A protein surface made of exposed strands and acidic side chains poses a double problem. A partner must replace the water around the backbone with hydrogen bonds of its own, and it must cover the nonpolar patches without stranding the charges beside them. The site considered here, on a bacterial PilZ domain-containing protein, is such a surface, and the binder is a nanobody. All the structures and binding outcomes that follow come from a model, and none has been measured.

The target sequence is: MSSDSRFTNNGEINHRTKPRIYEPFPAKVRGVDTNGEAFRIETVIDNLSTGGVYLRLAQPVEQGAKLFIMIRLSTAKSDEMPAPRVAARGVVLRAEPQPDGVYGLAIAFTRHRFLES

The starting nanobody is: QVQLVESGGGLVQPGGSLRLSCAASGIISRLRYAGWYRQAPGKQRELVARSASDGRLYYADSVKGRFTISRDNDKSTVYLQMNSLKPEDTAVYYCNIYYRDAVTGTVYGSWGQGTQVTVSS

Backbone model:
Amino acid sequence: MSSDSRFTNNGEINHRTKPRIYEPFPAKVRGVDTNGEAFRIETVIDNLSTGGVYLRLAQPVEQGAKLFIMIRLSTAKSDEMPAPRVAARGVVLRAEPQPDGVYGLAIAFTRHRFLES
Amino acid sequence: QVQLVESGGGLVQPGGSLRLSCAASGIISRLRYAGWYRQAPGKQRELVARSASDGRLYYADSVKGRFTISRDNDKSTVYLQMNSLKPEDTAVYYCNIYYRDAVTGTVYGSWGQGTQVTVSS
């Protein structure tokens, strides 16, 4: 797990910054792209907080798009070791085009819950 | 329901070559994107090379001129040819495929399980 990122360089607590976990947790993302095509994408996240997730998709989604996201809170490959999951409804706050033609998505959770194994 | 089978990894000396394969039976002509990513221990997964459906290619700066992404429709396979390998190329390499399912019309994106490439003198 990454270290707590609530602190600034001078040691002050940044009350606007939620702690983020920088682990490539597997995620399944469902939604509808800008062309009206339904999608179901398996990916890994870039980071996660209690309020949202950042991840990358090749599908063009617009700001305000509603997504369903399931994140498995483990990088282990074995299904024999069950892991907690986050099941979330989210809204895309930003879709950031990347030079390689994918999109970085900042997604705010509108509803989420933890699912124990 | 499409399974991606990666192969071609292994141990190679610096300056050597490897060719990675990603078998994508039944969907090669419907690919939206095919890409290769890699992840070294303690680092984030990074894009190495990508082939878009419009013919555009992308290569990370660290591999330009040494790596080539391609596909072979007859064999339903996406390749990464890796030449002039360096110890810095040591990583697990993952195939990533986006495709449209002909039955449902849904666009799926899937990852392979990874193949190890180790470049060691």

Residues are numbered sequentially along each chain, not by an antibody scheme. In the starting model, the binder's CDR3 loop pairs its backbone with the target strand running from Glu37 to Glu42, while CDR2 meets the target loop around Asp100. Each candidate carries swaps in the binder and is compared with the incumbent, the best design so far.

The first candidate changes threonine 106 to isoleucine in CDR3, where the threonine rests on target Phe39. Introduced into this binder, the swap is predicted to improve binding. Isoleucine reaches target Ala38 and Arg40 as well, probably because it keeps the branched shape that suits a strand while offering more nonpolar surface. This design becomes the incumbent.

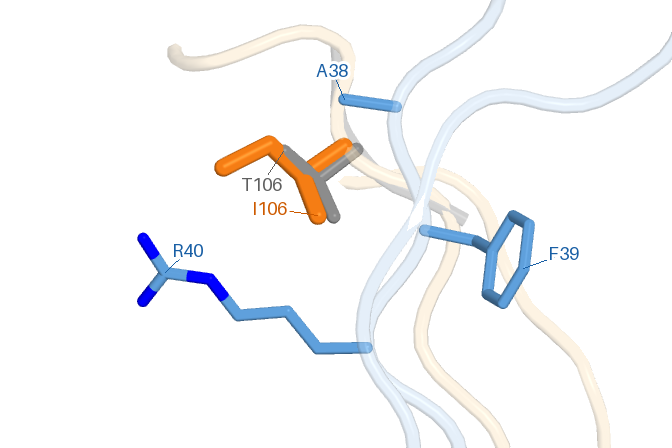
Threonine 106 to isoleucine beside target Ala38, Phe39 and Arg40, with the old side chain gray, the new one orange and target residues blue. In every panel, a dashed line is a polar contact in that particular model; a bond that most other predictions lack is treated as absent in the text.

Alanine 52 to glutamine alters a CDR2 position that has no lasting contact with the target. No effect on affinity is expected. The glutamine finds no steady partner either, and the incumbent stays.

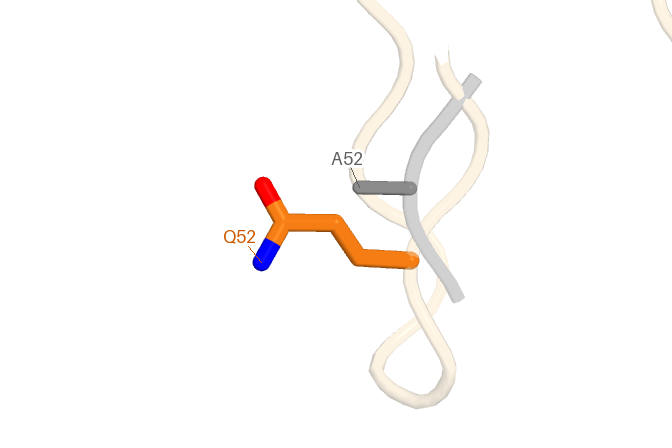
Alanine 52 to glutamine, with no target residue near enough to draw.

Next come arginine 32 to tyrosine and valine 107 to tryptophan. The arginine, in CDR1, forms a salt bridge with target Glu37. The valine lies against target Glu37, Phe39 and Gln59, and its backbone hydrogen-bonds to that of Ala38 and Arg40. By the calculation, the pair appears to compromise binding severely. No reliable pose emerges; crowding by tryptophan and loss of the salt bridge are both plausible causes.

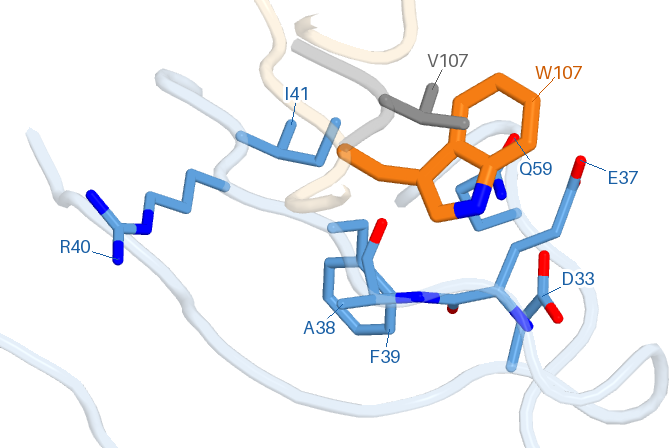
Valine 107 to tryptophan, laid onto the earlier design's pose, among target residues including Glu37, Phe39 and Gln59.

Another candidate combines valine 107 to threonine, at that same strand position, with arginine 50 to glutamate in CDR2, where the arginine hydrogen-bonds to the backbone of target Asp100. Relative to the incumbent, it probably binds far worse. The model cannot place it with confidence. Glutamate would bring negative charge toward an aspartate, and threonine a hydroxyl into a largely nonpolar contact, so either could be responsible.

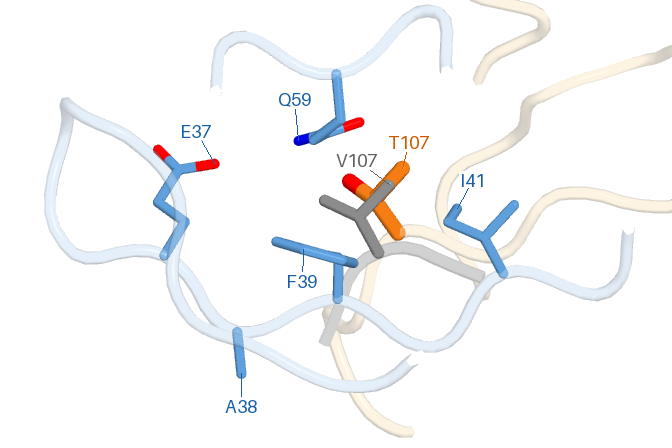
Valine 107 to threonine near target Glu37, Phe39, Ile41 and Gln59.

Isoleucine 106 to threonine, paired with valine 107 to isoleucine, alters both neighbors that lie along target Ala38 to Arg40. Together they are predicted to impair binding. Thr106 touches only Phe39, while Ile107 keeps the backbone pairing but loses target Glu37. Since threonine was already the poorer choice at 106, its return is the likelier cause.

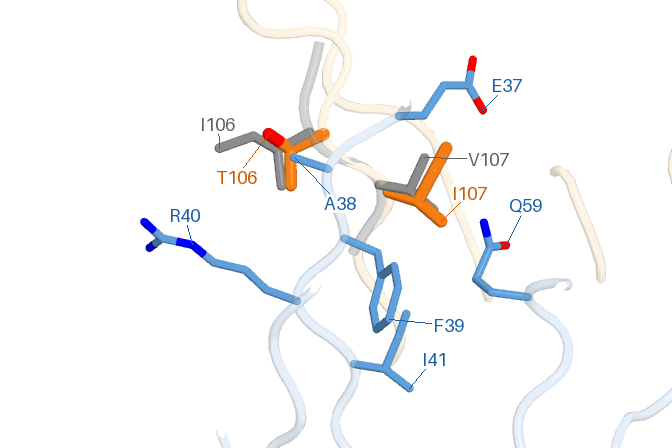
Valine 107 to isoleucine and isoleucine 106 to threonine along target Glu37 to Ile41, with Gln59.

Tyrosine 33 to valine and tyrosine 58 to phenylalanine involve residues that rest on target Ala58 and Asp100, respectively. The expected effect on affinity is beneficial. Both replacements keep those partners, while the binder's framework residues Arg45 and Trp111 lose their packing on target Val44 and Thr43. The contacts do not explain the gain, and neither swap can be credited alone. Both pass into the new incumbent.

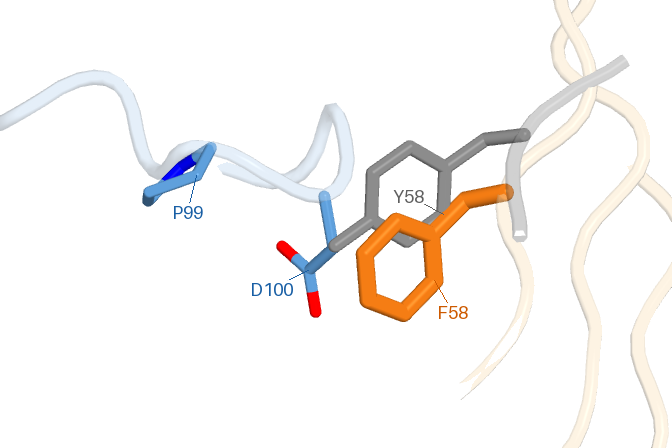
Tyrosine 58 to phenylalanine beside target Pro99 and Asp100.

The next pair is tyrosine 98 to aspartate and valine 107 to serine. This CDR3 tyrosine lies against target Ile41, Ala58 and Gln59 and hydrogen-bonds to the Ala58 backbone; the valine now touches target Glu37 and Phe39. In the model, the pair appears to weaken binding greatly. No dependable pose remains, perhaps because both swaps remove nonpolar surface and one adds an acid near an acidic site.

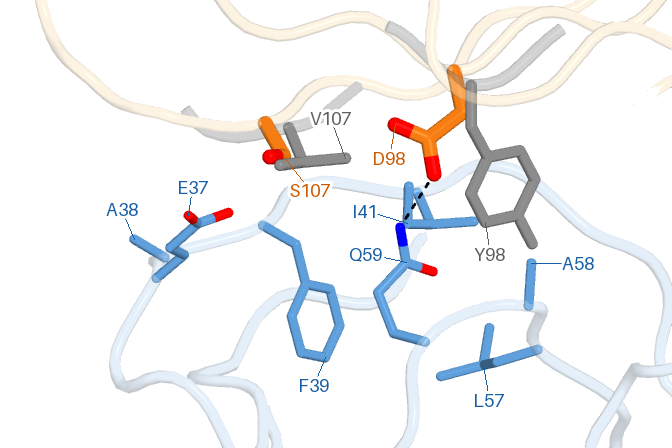
Valine 107 to serine and tyrosine 98 to aspartate, with target residues including Phe39, Ile41, Ala58 and Gln59.

Tyrosine 98 to leucine with valine 107 to isoleucine puts aliphatic side chains at those same contacts. Against the incumbent, this candidate probably binds far worse, and its placement is uncertain. Nonpolar surface alone seems insufficient. Leucine cannot offer a side-chain hydrogen bond, which may matter here, though the isoleucine's share is unknown.

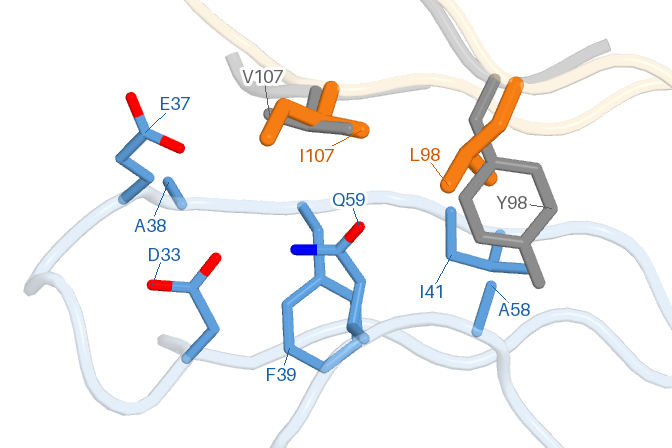
Valine 107 to isoleucine and tyrosine 98 to leucine, with target residues including Glu37, Phe39, Ile41 and Gln59.

Tyrosine 98 to asparagine again replaces the ring beside target Ile41, Ala58 and Gln59, now with glycine 105 to leucine, a CDR3 position that only grazes target Ala38. In this binder, the swaps are predicted to improve binding. Asn98 stays against Ile41 and hydrogen-bonds to Gln59, while Leu105 remains peripheral. The binder's Gly109 loses its backbone bonds to target Arg40 and Glu42, and Val107 leaves target Glu37. An uncharged hydrogen-bonding group may be what suits position 98, although the leucine could contribute. Both swaps are carried forward.

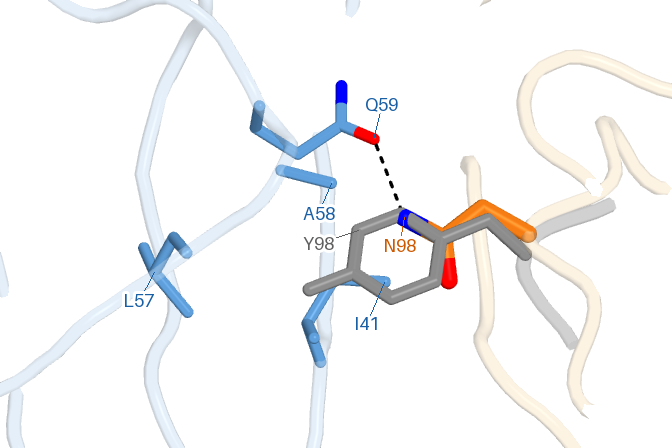
Tyrosine 98 to asparagine beside target Ile41, Leu57, Ala58 and Gln59.

Arginine 56 to tyrosine and glycine 109 to aspartate change marginal contacts, the first with target Tyr103 and the second with target Arg40 and Ile41. The predicted effect on affinity is strongly detrimental. Tyr56 has no steady partner, and Asp109 sits against nonpolar Ile41. The binder's Arg32 gains a salt bridge to target Asp33, but Arg50 loses the one it had formed with target Asp100, and Val33 and Phe58 slip off target Ala58 and Gly101. A poorly accommodated charge may be shifting the whole binder.

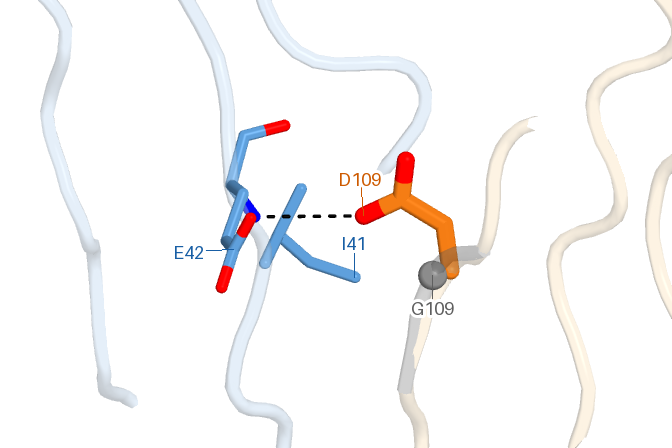
Glycine 109 to aspartate beside target Ile41 and Glu42.

Arginine 100 to histidine replaces a CDR3 residue salt-bridged to target Glu37, and isoleucine 106 to valine shortens the side chain over target Ala38 to Arg40. As computed, they appear to compromise binding heavily. Histidine hardly reaches Glu37, valine loses Arg40, and the binder's Asn98 leaves target Ile41. The backbone bonds of Gly109 return and Arg50 meets target Val102, but these apparently cannot make up for the lost charge pair and packing.

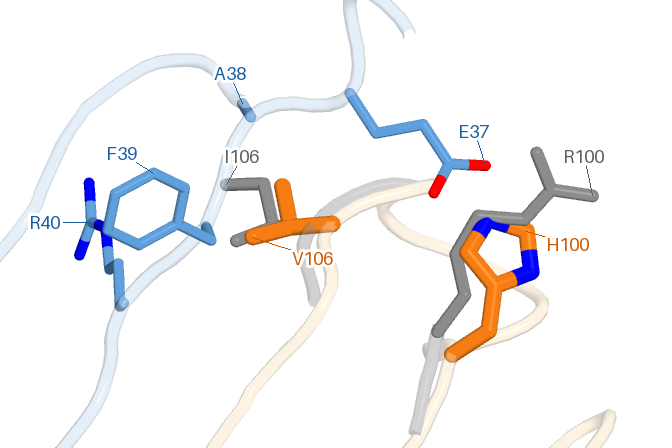
Isoleucine 106 to valine and arginine 100 to histidine along target Glu37 to Arg40.

Arginine 50 to asparagine removes the side chain that holds target Asp100 by both backbone and carboxylate, and glycine 109 to methionine adds bulk where the binder skims target Arg40 and Ile41. Compared with the incumbent, the candidate probably binds far worse. No convincing complex forms. Asparagine lacks arginine's reach and charge, and there may be little room for methionine.

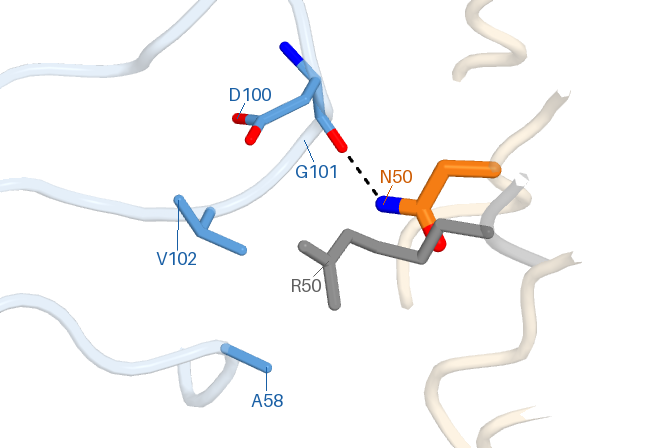
Arginine 50 to asparagine near target Ala58, Asp100, Gly101 and Val102.

Leucine 105 to phenylalanine enlarges a residue that only brushes target Ala38. This swap is predicted to leave binding about the same. The ring makes equally slight contact, so its extra surface probably goes unused, and leucine stays.

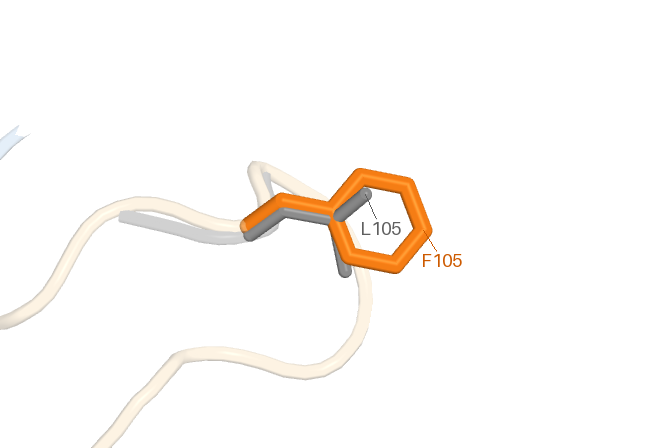
Leucine 105 to phenylalanine, with no target residue near enough to draw.

Arginine 32 to lysine, at the salt bridge to target Glu37, comes with valine 107 to isoleucine, where the valine's side chain now touches only target Phe39. The modelled effect on affinity is beneficial. Lysine preserves the bridge, and isoleucine keeps the backbone pairing while extending to target Glu37 and Gln59, though the binder's Asn98 loses target Ile41. Fuller packing is a plausible reason, but Ile107 also appeared in two losing candidates, so any benefit seems to depend on its company. The pair joins the incumbent.

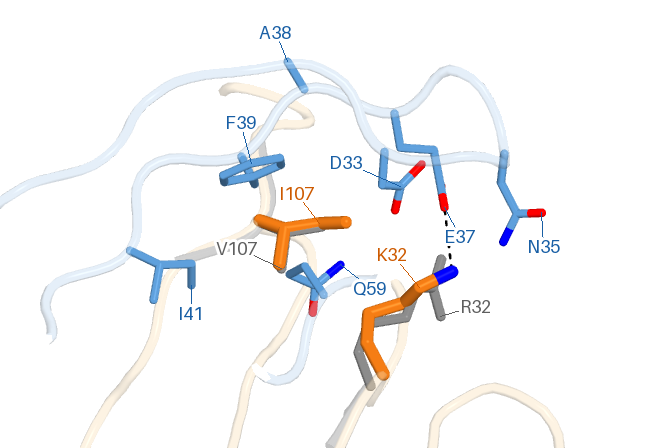
Valine 107 to isoleucine and arginine 32 to lysine, with target residues including Asp33, Glu37, Phe39 and Gln59.

Lysine 32 to aspartate reverses the charge facing target Glu37, and isoleucine 106 to glutamate puts an acid over target Ala38, Phe39 and Arg40. By the calculation, the combination appears to be neutral. Asp32 sits near the like charge of target Asp33 but hydrogen-bonds to target Gln59, and Glu106 keeps Ala38 and Arg40. Meanwhile the binder's Arg30 takes up a salt bridge with Glu37 and Arg50 meets target Gly101, which may offset the losses. The incumbent stands.

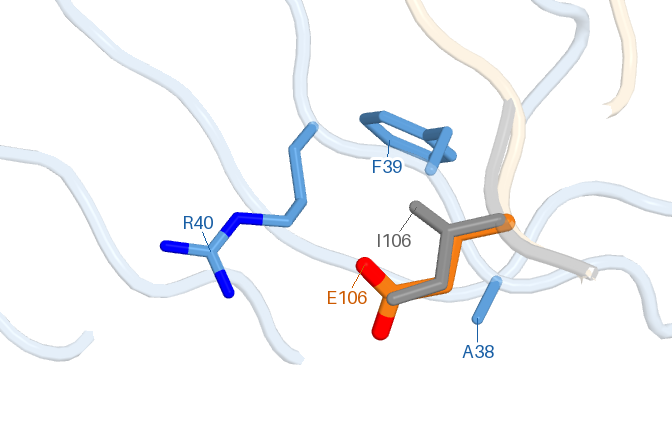
Isoleucine 106 to glutamate beside target Ala38, Phe39 and Arg40.

Serine 29 to phenylalanine, in CDR1, and alanine 52 to glutamine change two residues with no steady hold on the target. Relative to the incumbent, this design probably binds far worse. Phe29 makes no lasting contact, Gln52 touches target Gly101 and hydrogen-bonds to its backbone, and the binder's Gly109 regains its bond to target Arg40. These contacts do not account for the decline. The glutamine's earlier neutrality casts suspicion on Phe29, though that was in a different background.

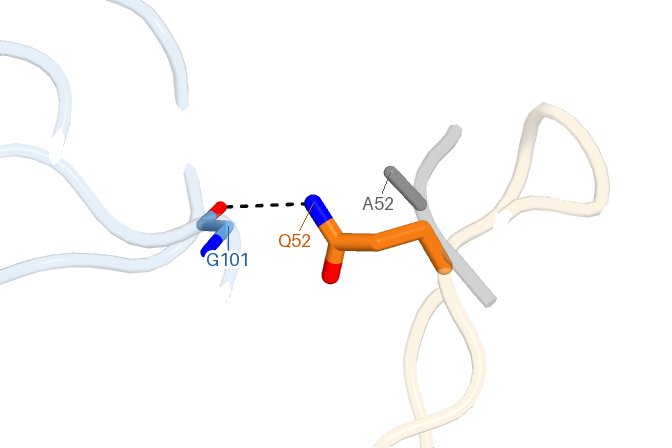
Alanine 52 to glutamine beside target Gly101.

Arginine 56 to aspartate and phenylalanine 58 to leucine both fall in CDR2, where the arginine grazes target Tyr103 and the ring covers target Asp100 and Gly101. Together they are predicted to impair binding greatly. Asp56 finds no partner and Leu58 loses Gly101, although the binder's Gly109 again bonds to target Arg40. Less coverage and more negative charge near an acidic loop could both contribute.

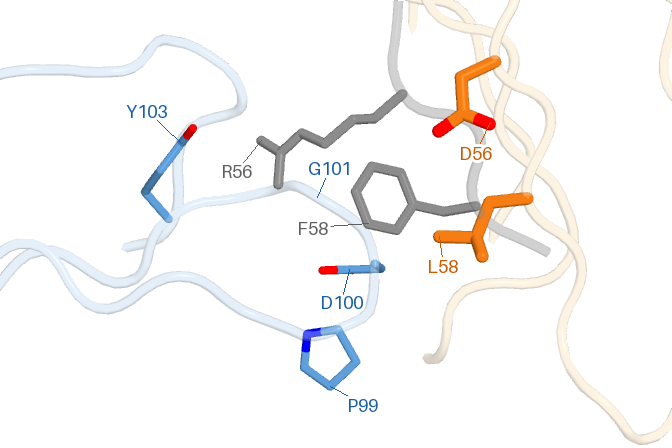
Phenylalanine 58 to leucine and arginine 56 to aspartate near target Pro99, Asp100, Gly101 and Tyr103.

Arginine 50 to threonine replaces the partner of target Asp100, and asparagine 98 to aspartate replaces the partner of target Gln59. The expected effect on affinity is strongly detrimental, and the model settles on no trustworthy pose. Threonine cannot form the salt bridge, and aspartate trades a hydrogen-bond donor for a negative charge; either might suffice.

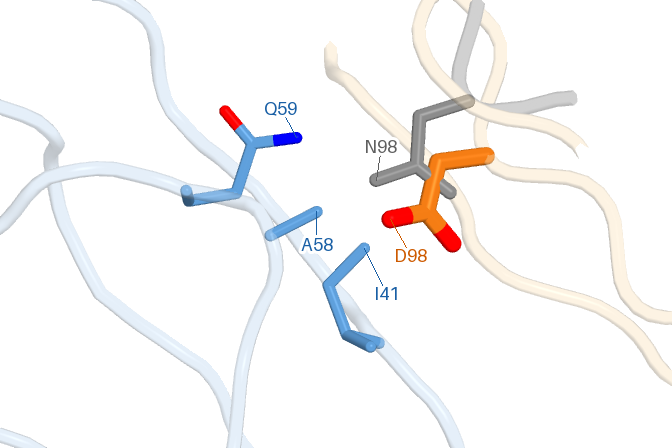
Asparagine 98 to aspartate beside target Ile41, Ala58 and Gln59.

The best design overall carries Lys32, Val33, Phe58, Asn98, Leu105, Ile106 and Ile107. It is predicted to bind far better than the starting nanobody, with a confidently modelled interface.

Its sequence is: QVQLVESGGGLVQPGGSLRLSCAASGIISRLKVAGWYRQAPGKQRELVARSASDGRLFYADSVKGRFTISRDNDKSTVYLQMNSLKPEDTAVYYCNINYRDAVTLIIYGSWGQGTQVTVSS

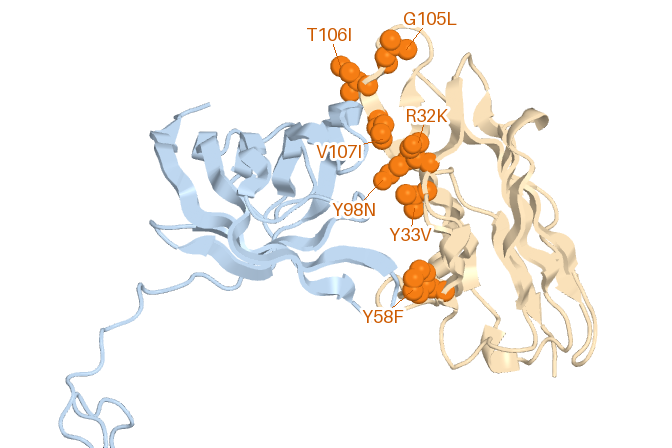
The final complex, with the target pale blue, the binder pale orange and the side chains that differ from the start as orange spheres.

The predictions favor a binder that pairs its CDR3 backbone with target Ala38 and Arg40 and covers that strand with branched, nonpolar side chains. Isoleucine at 106 has the only gain shown by a single swap, although glutamate is tolerated there in one pairing. Position 107 suits valine or isoleucine, and the binder's Tyr108 adds packing on target Arg40.

Around this core, the models favor positive charge facing the target's acids: Arg50 for Asp100, and Arg100 for Glu37, supported by a basic residue at 32 or possibly 30. They also favor an aromatic ring at 58 over target Asp100 and Gly101, with the binder's Leu47 alongside, and an uncharged hydrogen-bonding residue at 98 near target Gln59. Valine is enough at 33 to cover target Ala58, and enlarging Leu105 offers no predicted gain.

The candidates that fare worst suggest avoiding replacement of the binder's Arg50, Arg56, Arg100 or Gly109, aspartate or leucine at 98, very large or polar side chains at 107, and phenylalanine at 29. Each of these was tried only alongside another swap, so the warnings remain inferences from pairs.